Student: The target is a glycine cleavage system transcriptional repressor from Gammaproteobacteria: MQHLVLTVIGADQTGLVKSLSEILNKNEANWLASNLSHLRGYFAGVIEVAVPESNLVSLTNELSNIVGLTVTTYLSNHVEAHQEQELEFVITGNDRRGIVQDLASVISHKGANIVSFVSTHQTAPNWGGELFHAVARVILPAGLSADVIVEALEQLASDIIVDVELDKAS

The starting binder is a nanobody, numbered sequentially like the target: EVQLVESGGGLVQPGGSLRLSCAASGGFSSGDFMGWFRQAPGKEREFVAAISVRSGKTAYADSVKGRFTISADNSKNTAYLQMNSLKPEDTAVYYCAKADLSLRIDWGQGTLVTVSS

In silico complex, binder last:
């Protein structure tokens, strides 16, 4: 079995997941982990797939020809991961230009890695107000305190709140 | 379905105080955030304050820091905005918001605050 990571994107329409799953099944491929979303009229995300080596070329060709989706395939260089401390940061506050860049820069500068980032940009339907609200999962390198990251993130601006879920044993 | 009901708006003289309330019909969950925004006539909307229900951490716009205090009473499912040292430029419709861990945001209908002599 070969492991692939797929990226998918296309204009949202009914049956996209069904079409993907049918092609995978035809090639004896297993749909494993995935993260897919509908954003602003587009369906997009990532899918981990396991496929027999003998079907890899056939699968890749069929995916490249799927109507309504652009699919890119990447062979996985699988690595057994040793999970360090993983934290969930919940960020909310004033939505402003550059907020995501600022958050990512602080986290990266401290040597931490964002492994999941999900955000919303919802406008109030009656008056147009906008709130930044996001959930980030971050892996900390050994020896880095969660408090160091929280303090650095909160120092970015007085108009955001950063809550953290500490999952490590005390 | 969550409904947010703001109250406490009104007319006040410069230097006065008001307390706004925002009651959440569905109650608070520990992962919720409550916030206040405002919009003056002909102006862009402006963030005012936010509070984490779980941690009690707060955030403020620079324009209100030191004058406004946000708080939450979980037993009453209500967030408050204490507005002190009010200025004419604080005149606006004030809107409550609630954000949850599912990335849903709910908005209130607004309450008018007028600061004038």
């Amino acid at each position: 079995m070969q492991h692939l990571v797929l990226t998918v994107i296309g204009a949202d329409q009914t049956g996209l997941v069904k079409s993907l799953s049918e092609i995978l099944n035809k090639n004896e491929a297993n749909w494993l982990a995935s993260n897919l979303s509908h954003l602003r009229g587009y369906f997009a995300g990532v899918i981990e797939v396991a496929v027999p080596e003998s079907n890899l070329v056939s699968l890749t060709n069929e995916l490249s020809n799927i109507v309504g989706l652009t699919v890119t395939t990447y062979l996985s260089n699988h690595v057994e991961a040793h999970q360090e401390q993983e934290l969930e940061f919940v960020i909310t506050g004033n939505d402003r230009r550059g907020i995501v860049q600022d958050l990512a820069s602080v986290i990266s500068h401290k040597g931490a890695n964002i492994v999941s980032f999900v955000s919303t940009h919802q406008t109030a339907p009656n008056w147009g107000g906008e709130l930044f609200h996001a959930v980030a999962r971050v892996i900390l390198p050994a020896g880095l305190s969660a408090d160091v990251i929280v303090e650095a993130l909160e120092q970015l601006a007085s108009d955001i709140i950063v809550d953290v879920e500490l999952d490590k044993a005390s | 379905e969550v409904q947010l009901v703001e109250s406490g708006g009104g007319l006040v003289q410069p230097g006065g105080s008001l307390r706004l309330s925002c009651a959440a019909s569905g109650g608070f969950s520990s992962g919720d955030f409550m916030g206040w925004f405002r919009q003056a006539p002909g102006k862009e909307r402006e963030f005012v304050a936010a509070i984490s229900v779980r941690s009690g951490k707060t955030a403020y716009a620079d324009s209100v820091k030191g004058r406004f205090t946000i708080s939450a009473d979980n037993s009453k499912n209500t967030a408050y905005l204490q507005m002190n040292s009010l200025k004419p430029e604080d005149t606006a419709v004030y809107y409550c918001a609630k954000a949850d861990l599912s990335l849903r945001i709910d908005w209130g209908q607004g309450t008018l605050v007028t600061v004038s002599s």

Tutor: Every structure and outcome here comes from computational prediction, with nothing measured in an assay.

Student: The first mutant carries F33Y in CDR1 and D100E, L101Y and L103F in CDR3. Beforehand, F33 packs against target V90, T92, H133, I161 and D163, D100's backbone bonds to target H133, L101 touches target V90, and L103 lies against target V118–T120, H133 and A134. What happens?

Tutor: Predicted affinity increases, making this the current lead. Y33 adds a hydrogen bond to target D163, Y101 bonds to target E88, and both Y101 and F103 reach target V135. E100 keeps the backbone bond. Larger rings probably cover these strands better, though the mutations share the credit.

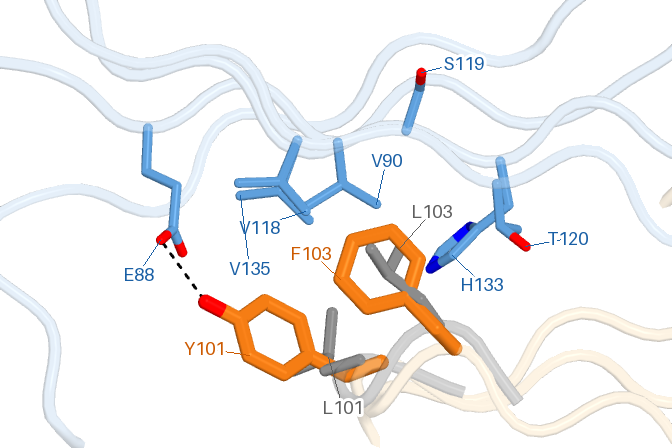
Binder L103F and L101Y near target E88, V90, H133 and V135, with old side chains gray, new ones orange and target residues blue. Each close-up shows one of several predicted models, with close polar atoms joined by dashes; the text goes by what most predictions agree on, which may be fewer bonds.

Student: What about G31R? Binder G31 has no lasting contact with the target.

Tutor: The prediction is essentially unchanged, so the current lead stays. R31 forms salt bridges with target E88 and E165, but exposed charge pairs may barely repay the cost of shedding water.

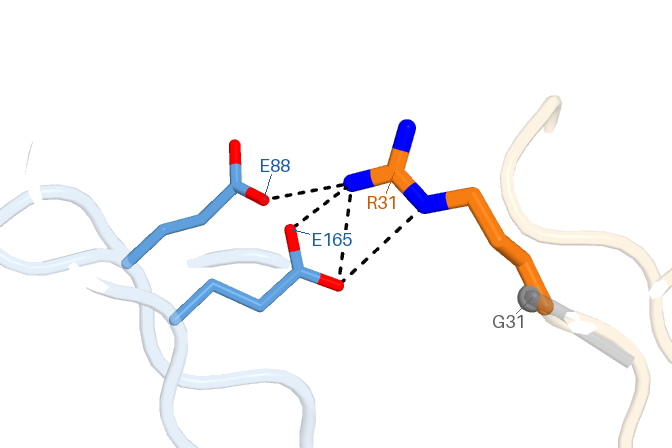
Binder G31R with target E88 and E165.

Student: And I105Q, where the isoleucine rests on target Q122 and L131?

Tutor: It comes out ahead in the prediction and becomes the current lead. Q105 hydrogen-bonds to the backbone of target L131, while its own backbone bonds to target Q122. An amide plausibly suits this spot because it can satisfy backbone groups that isoleucine cannot.

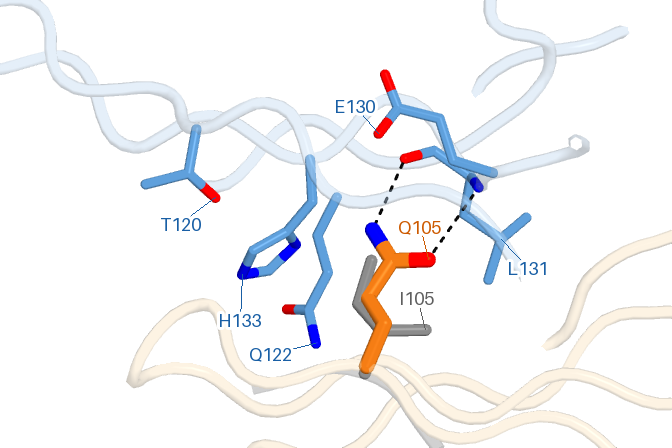
Binder I105Q among target T120, Q122, L131 and H133.

Student: Suppose G31R is paired with G35L. G31 has no steady partner, and G35 only grazes target L131.

Tutor: The calculation favors the pair, and both join the current lead. R31 again bridges to target E88 and E165, while L35 settles against target T92, G93 and L131. Since G31R alone made no difference earlier, leucine filling a gap is the likelier cause, though it is never tried alone.

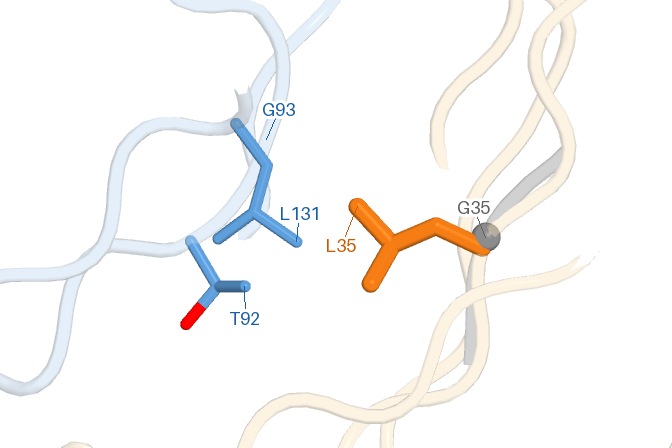
Binder G35L beside target T92, G93 and L131.

Student: How do R31G, Y33F, R54K and E100D fare? R31 pairs with target E88 and E165, Y33 bonds to target D163, R54 pairs with target E165, and E100's backbone bonds to target H133.

Tutor: Predicted affinity decreases. K54 and D100 preserve their contacts, but position 31's salt bridges and position 33's hydrogen bond disappear. Those losses may add up.

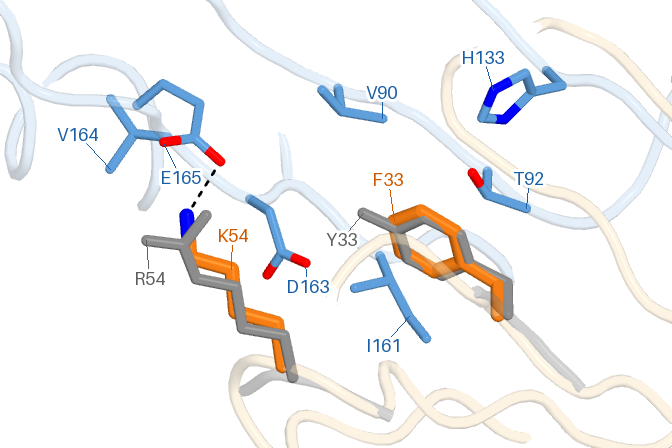
Binder Y33F and R54K near target I161, D163 and E165.

Student: Take R54H, A59Q, F103S and Q105Y. R54 pairs with target E165, A59 touches target D159 and I160, F103 covers target V118–T120 and H133–V135, and Q105 lies on target Q122 and L131.

Tutor: This mutant falls far behind in the prediction. H54 loses the salt bridge, and S103 hardly reaches the target. Q59 and Y105 bond to the backbones of target I160 and G93, respectively, which apparently cannot make up for the lost ring and charge.

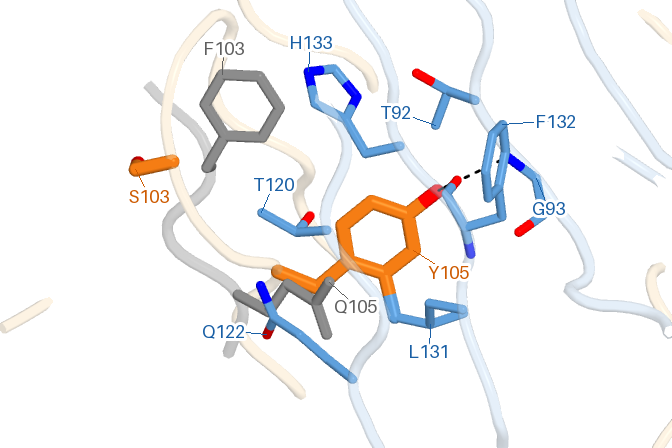
Binder F103S and Q105Y around target G93, T120, L131 and H133.

Student: Binder S55 hydrogen-bonds to target D163. What does S55V do?

Tutor: It is predicted to be harmless, with no gain, so it isn't kept. V55 only brushes target D163. The bond seems dispensable, perhaps because binder Y33 and S52 also bond there.

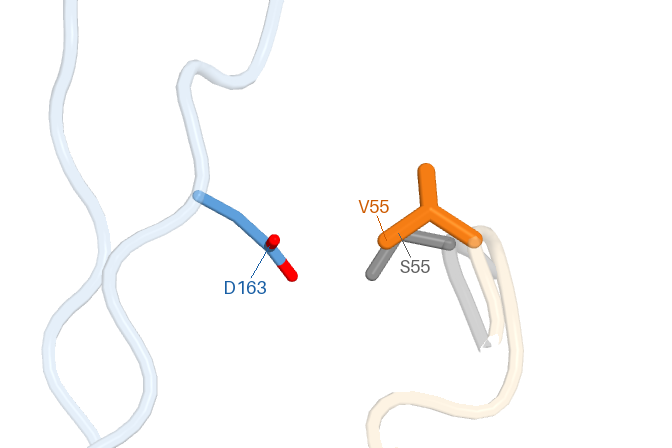
Binder S55V next to target D163.

Student: What of S52D with A59T? S52 touches target I161 and bonds to target D163, while A59 sits against target D159 and I160.

Tutor: The calculation strongly disfavors them and finds no reliable binding arrangement, so there are no new contacts to read. Aspartate might be repelled by target D163, or threonine might crowd its neighbors.

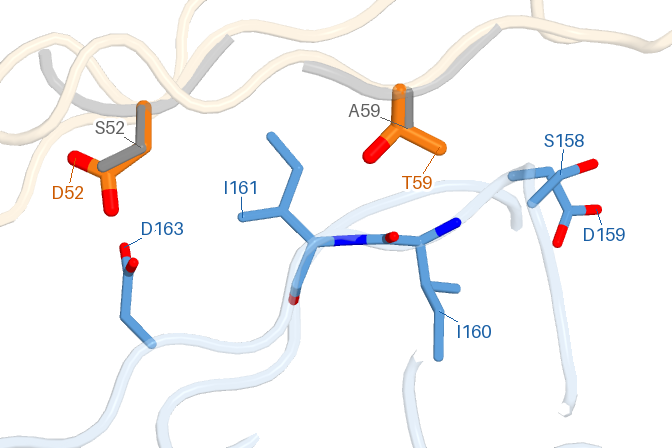
Binder A59T and S52D, overlaid on the earlier pose, near target D159, I160, I161 and D163.

Student: And A59S with F103I? A59 meets target D159 and I160, and F103 spans target V118–T120 and H133–V135.

Tutor: They come out behind in the prediction. S59 bonds to the backbones of target S158 and I160, but binder Y60 loses its backbone bond to target S158. I103 contacts only target T120, suggesting that a branched side chain covers this patch poorly.

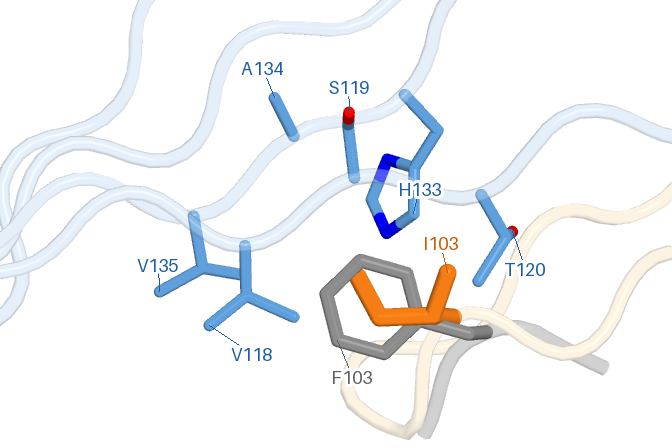
Binder F103I with target V118–T120 and H133–V135.

Student: Consider Y33F, T58D, E100G and F103L. Y33 bonds to target D163, T58 skims target I161, E100's backbone bonds to target H133, and F103 reaches from target V118 across to V135.

Tutor: The combination is predicted to be harmful. D58 stays peripheral and G100 keeps the backbone bond. F33 lacks the hydroxyl for target D163, and L103 lets go of target S119, Q122 and V135, so I suspect those two.

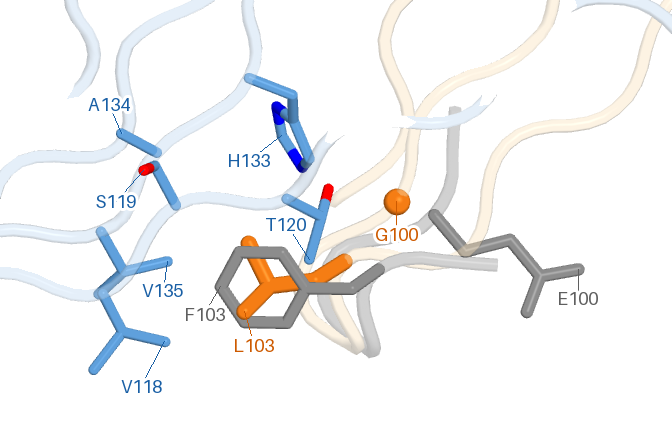
Binder F103L and E100G near target V118, S119, H133 and V135.

Student: How about L35V, S52D, K57I and Y101G? L35 lies on target T92, G93 and L131, S52 bonds to target D163, K57 pairs with target E154, and Y101 covers target E88, V90 and V135.

Tutor: Predicted affinity drops sharply, and no trustworthy pose emerges. The mutations remove bulk and a positive charge. Both mutants containing S52D lose their pose, which casts suspicion on it without isolating it.

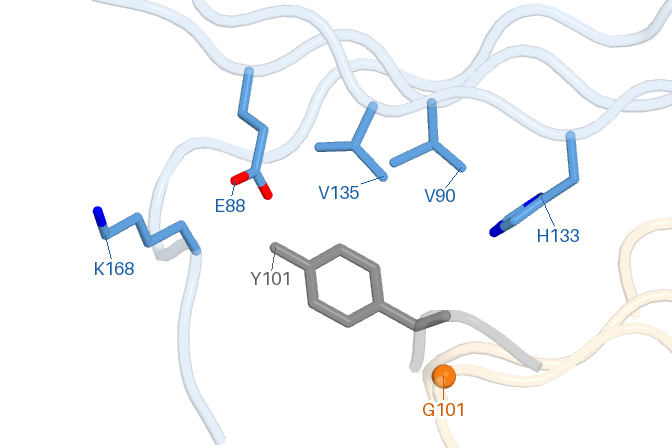
Binder Y101G, overlaid on the earlier pose, near target E88, V90 and V135.

Student: What happens with Y33H and Y101L? Y33's partners include target H133 and D163, and Y101's are target E88, V90 and V135.

Tutor: The calculation disfavors this mutant. H33 hydrogen-bonds to target T92 and D163 but leaves target H133, and L101 touches only target V90. Hydrogen bonds seemingly don't replace the lost coverage.

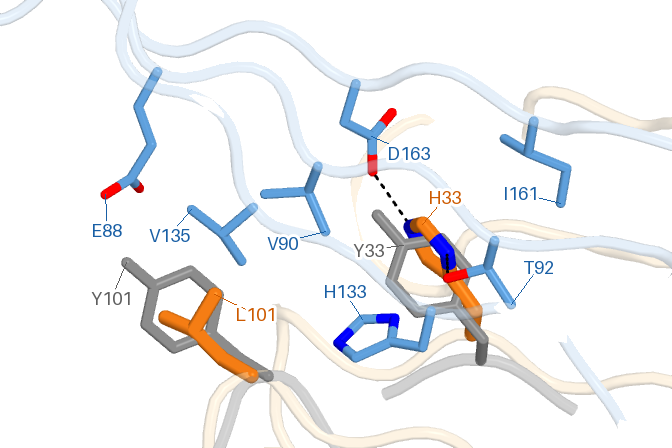
Binder Y33H and Y101L near target E88, V90, T92, H133 and D163.

Student: And Y33L, A50P, T58R and Y101F? Both tyrosines touch target V90, with Y33 bonding to target D163 and Y101 to target E88. A50 rests on target I161, which T58 just grazes.

Tutor: There is a large decrease in predicted affinity. L33 retains only target T92 and I161, and F101 keeps its packing without the hydrogen bond. P50 and R58 contact the target much as before, although proline could strain the binder's strand. Binder L35 also slips off target T92 and G93, so the damage may be spread out.

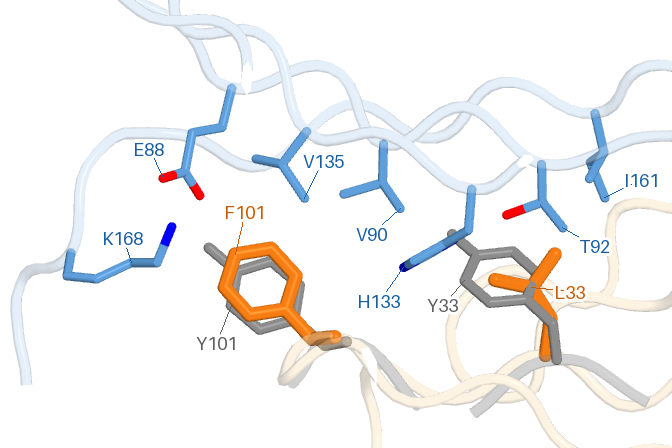
Binder Y33L and Y101F near target E88, V90, T92 and I161.

Student: What about Y33F, Y101R, F103L and Q105V? Y33 bonds to target D163, Y101 to target E88, both Y101 and F103 touch target V135, and Q105 meets target Q122 and L131.

Tutor: These trail the current lead in the prediction. R101 gains a salt bridge to target E88, but binder R31 loses its own, and neither R101 nor L103 reaches target V135. V105 packs as before, and F33 drops its hydrogen bond. A charge pair appears to be a poor trade for the rings.

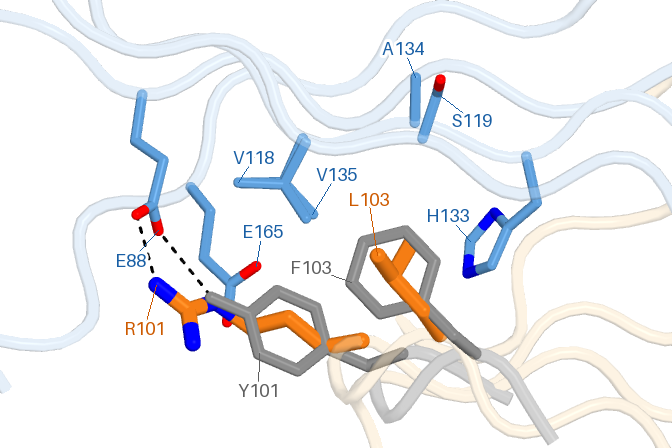
Binder F103L and Y101R near target E88, V118, H133 and V135.

Student: And S52G alone, given that the serine touches target I161 and bonds to target D163?

Tutor: Predicted affinity holds about level, and the current lead stands. G52 loses the bond, while binder K57 gains a salt bridge to target D163, possibly compensating. That suggests any trouble with S52D comes from adding aspartate rather than losing serine.

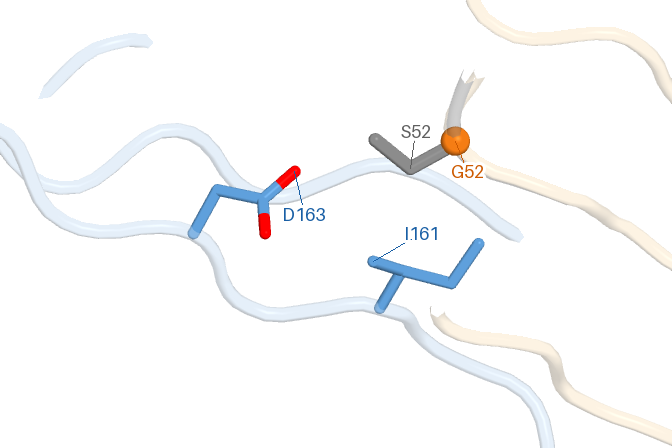
Binder S52G beside target I161 and D163.

Student: Which design is best overall?

Tutor: The one carrying G31R, F33Y, G35L, D100E, L101Y, L103F and I105Q. It is far ahead of the start in the prediction, with a confidently modelled interface: EVQLVESGGGLVQPGGSLRLSCAASGGFSSRDYMLWFRQAPGKEREFVAAISVRSGKTAYADSVKGRFTISADNSKNTAYLQMNSLKPEDTAVYYCAKAEYSFRQDWGQGTLVTVSS

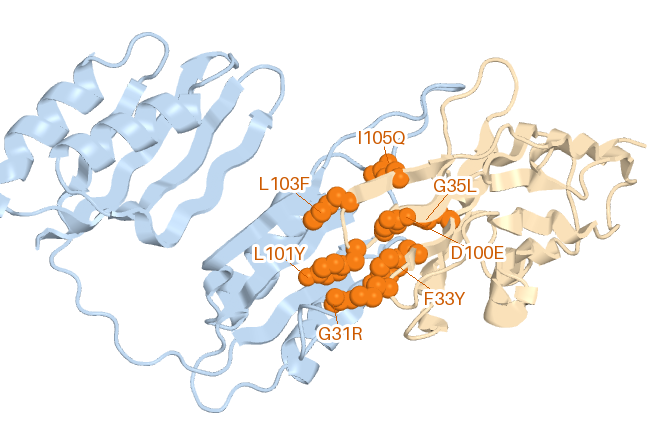
The final complex, with the target pale blue, the binder pale orange and side chains that differ from the start as orange spheres.

Student: So what does this target want from a binder?

Tutor: The predictions favor aromatic cover on its strands: binder Y33 and Y101 around target V90, with hydroxyls for target D163 and E88, and binder F103 across target V118–T120 and H133–V135. They also favor glutamine at binder 105 and probably leucine at 35, both beside target L131. Binder framework residues F37, R45 and W107 hold the loop around target W127, though they go unvaried.

Positive binder side chains at 31, 54 and 57 complement target E88, E165 and E154, but an added salt bridge alone brings no predicted gain. Binder S52 and S55 can each give up their hydrogen bond. Although the evidence comes from combined mutations, the predictions argue against shrinking the rings at binder 33, 101 and 103, replacing binder A59, or putting aspartate at binder 52, next to target D163.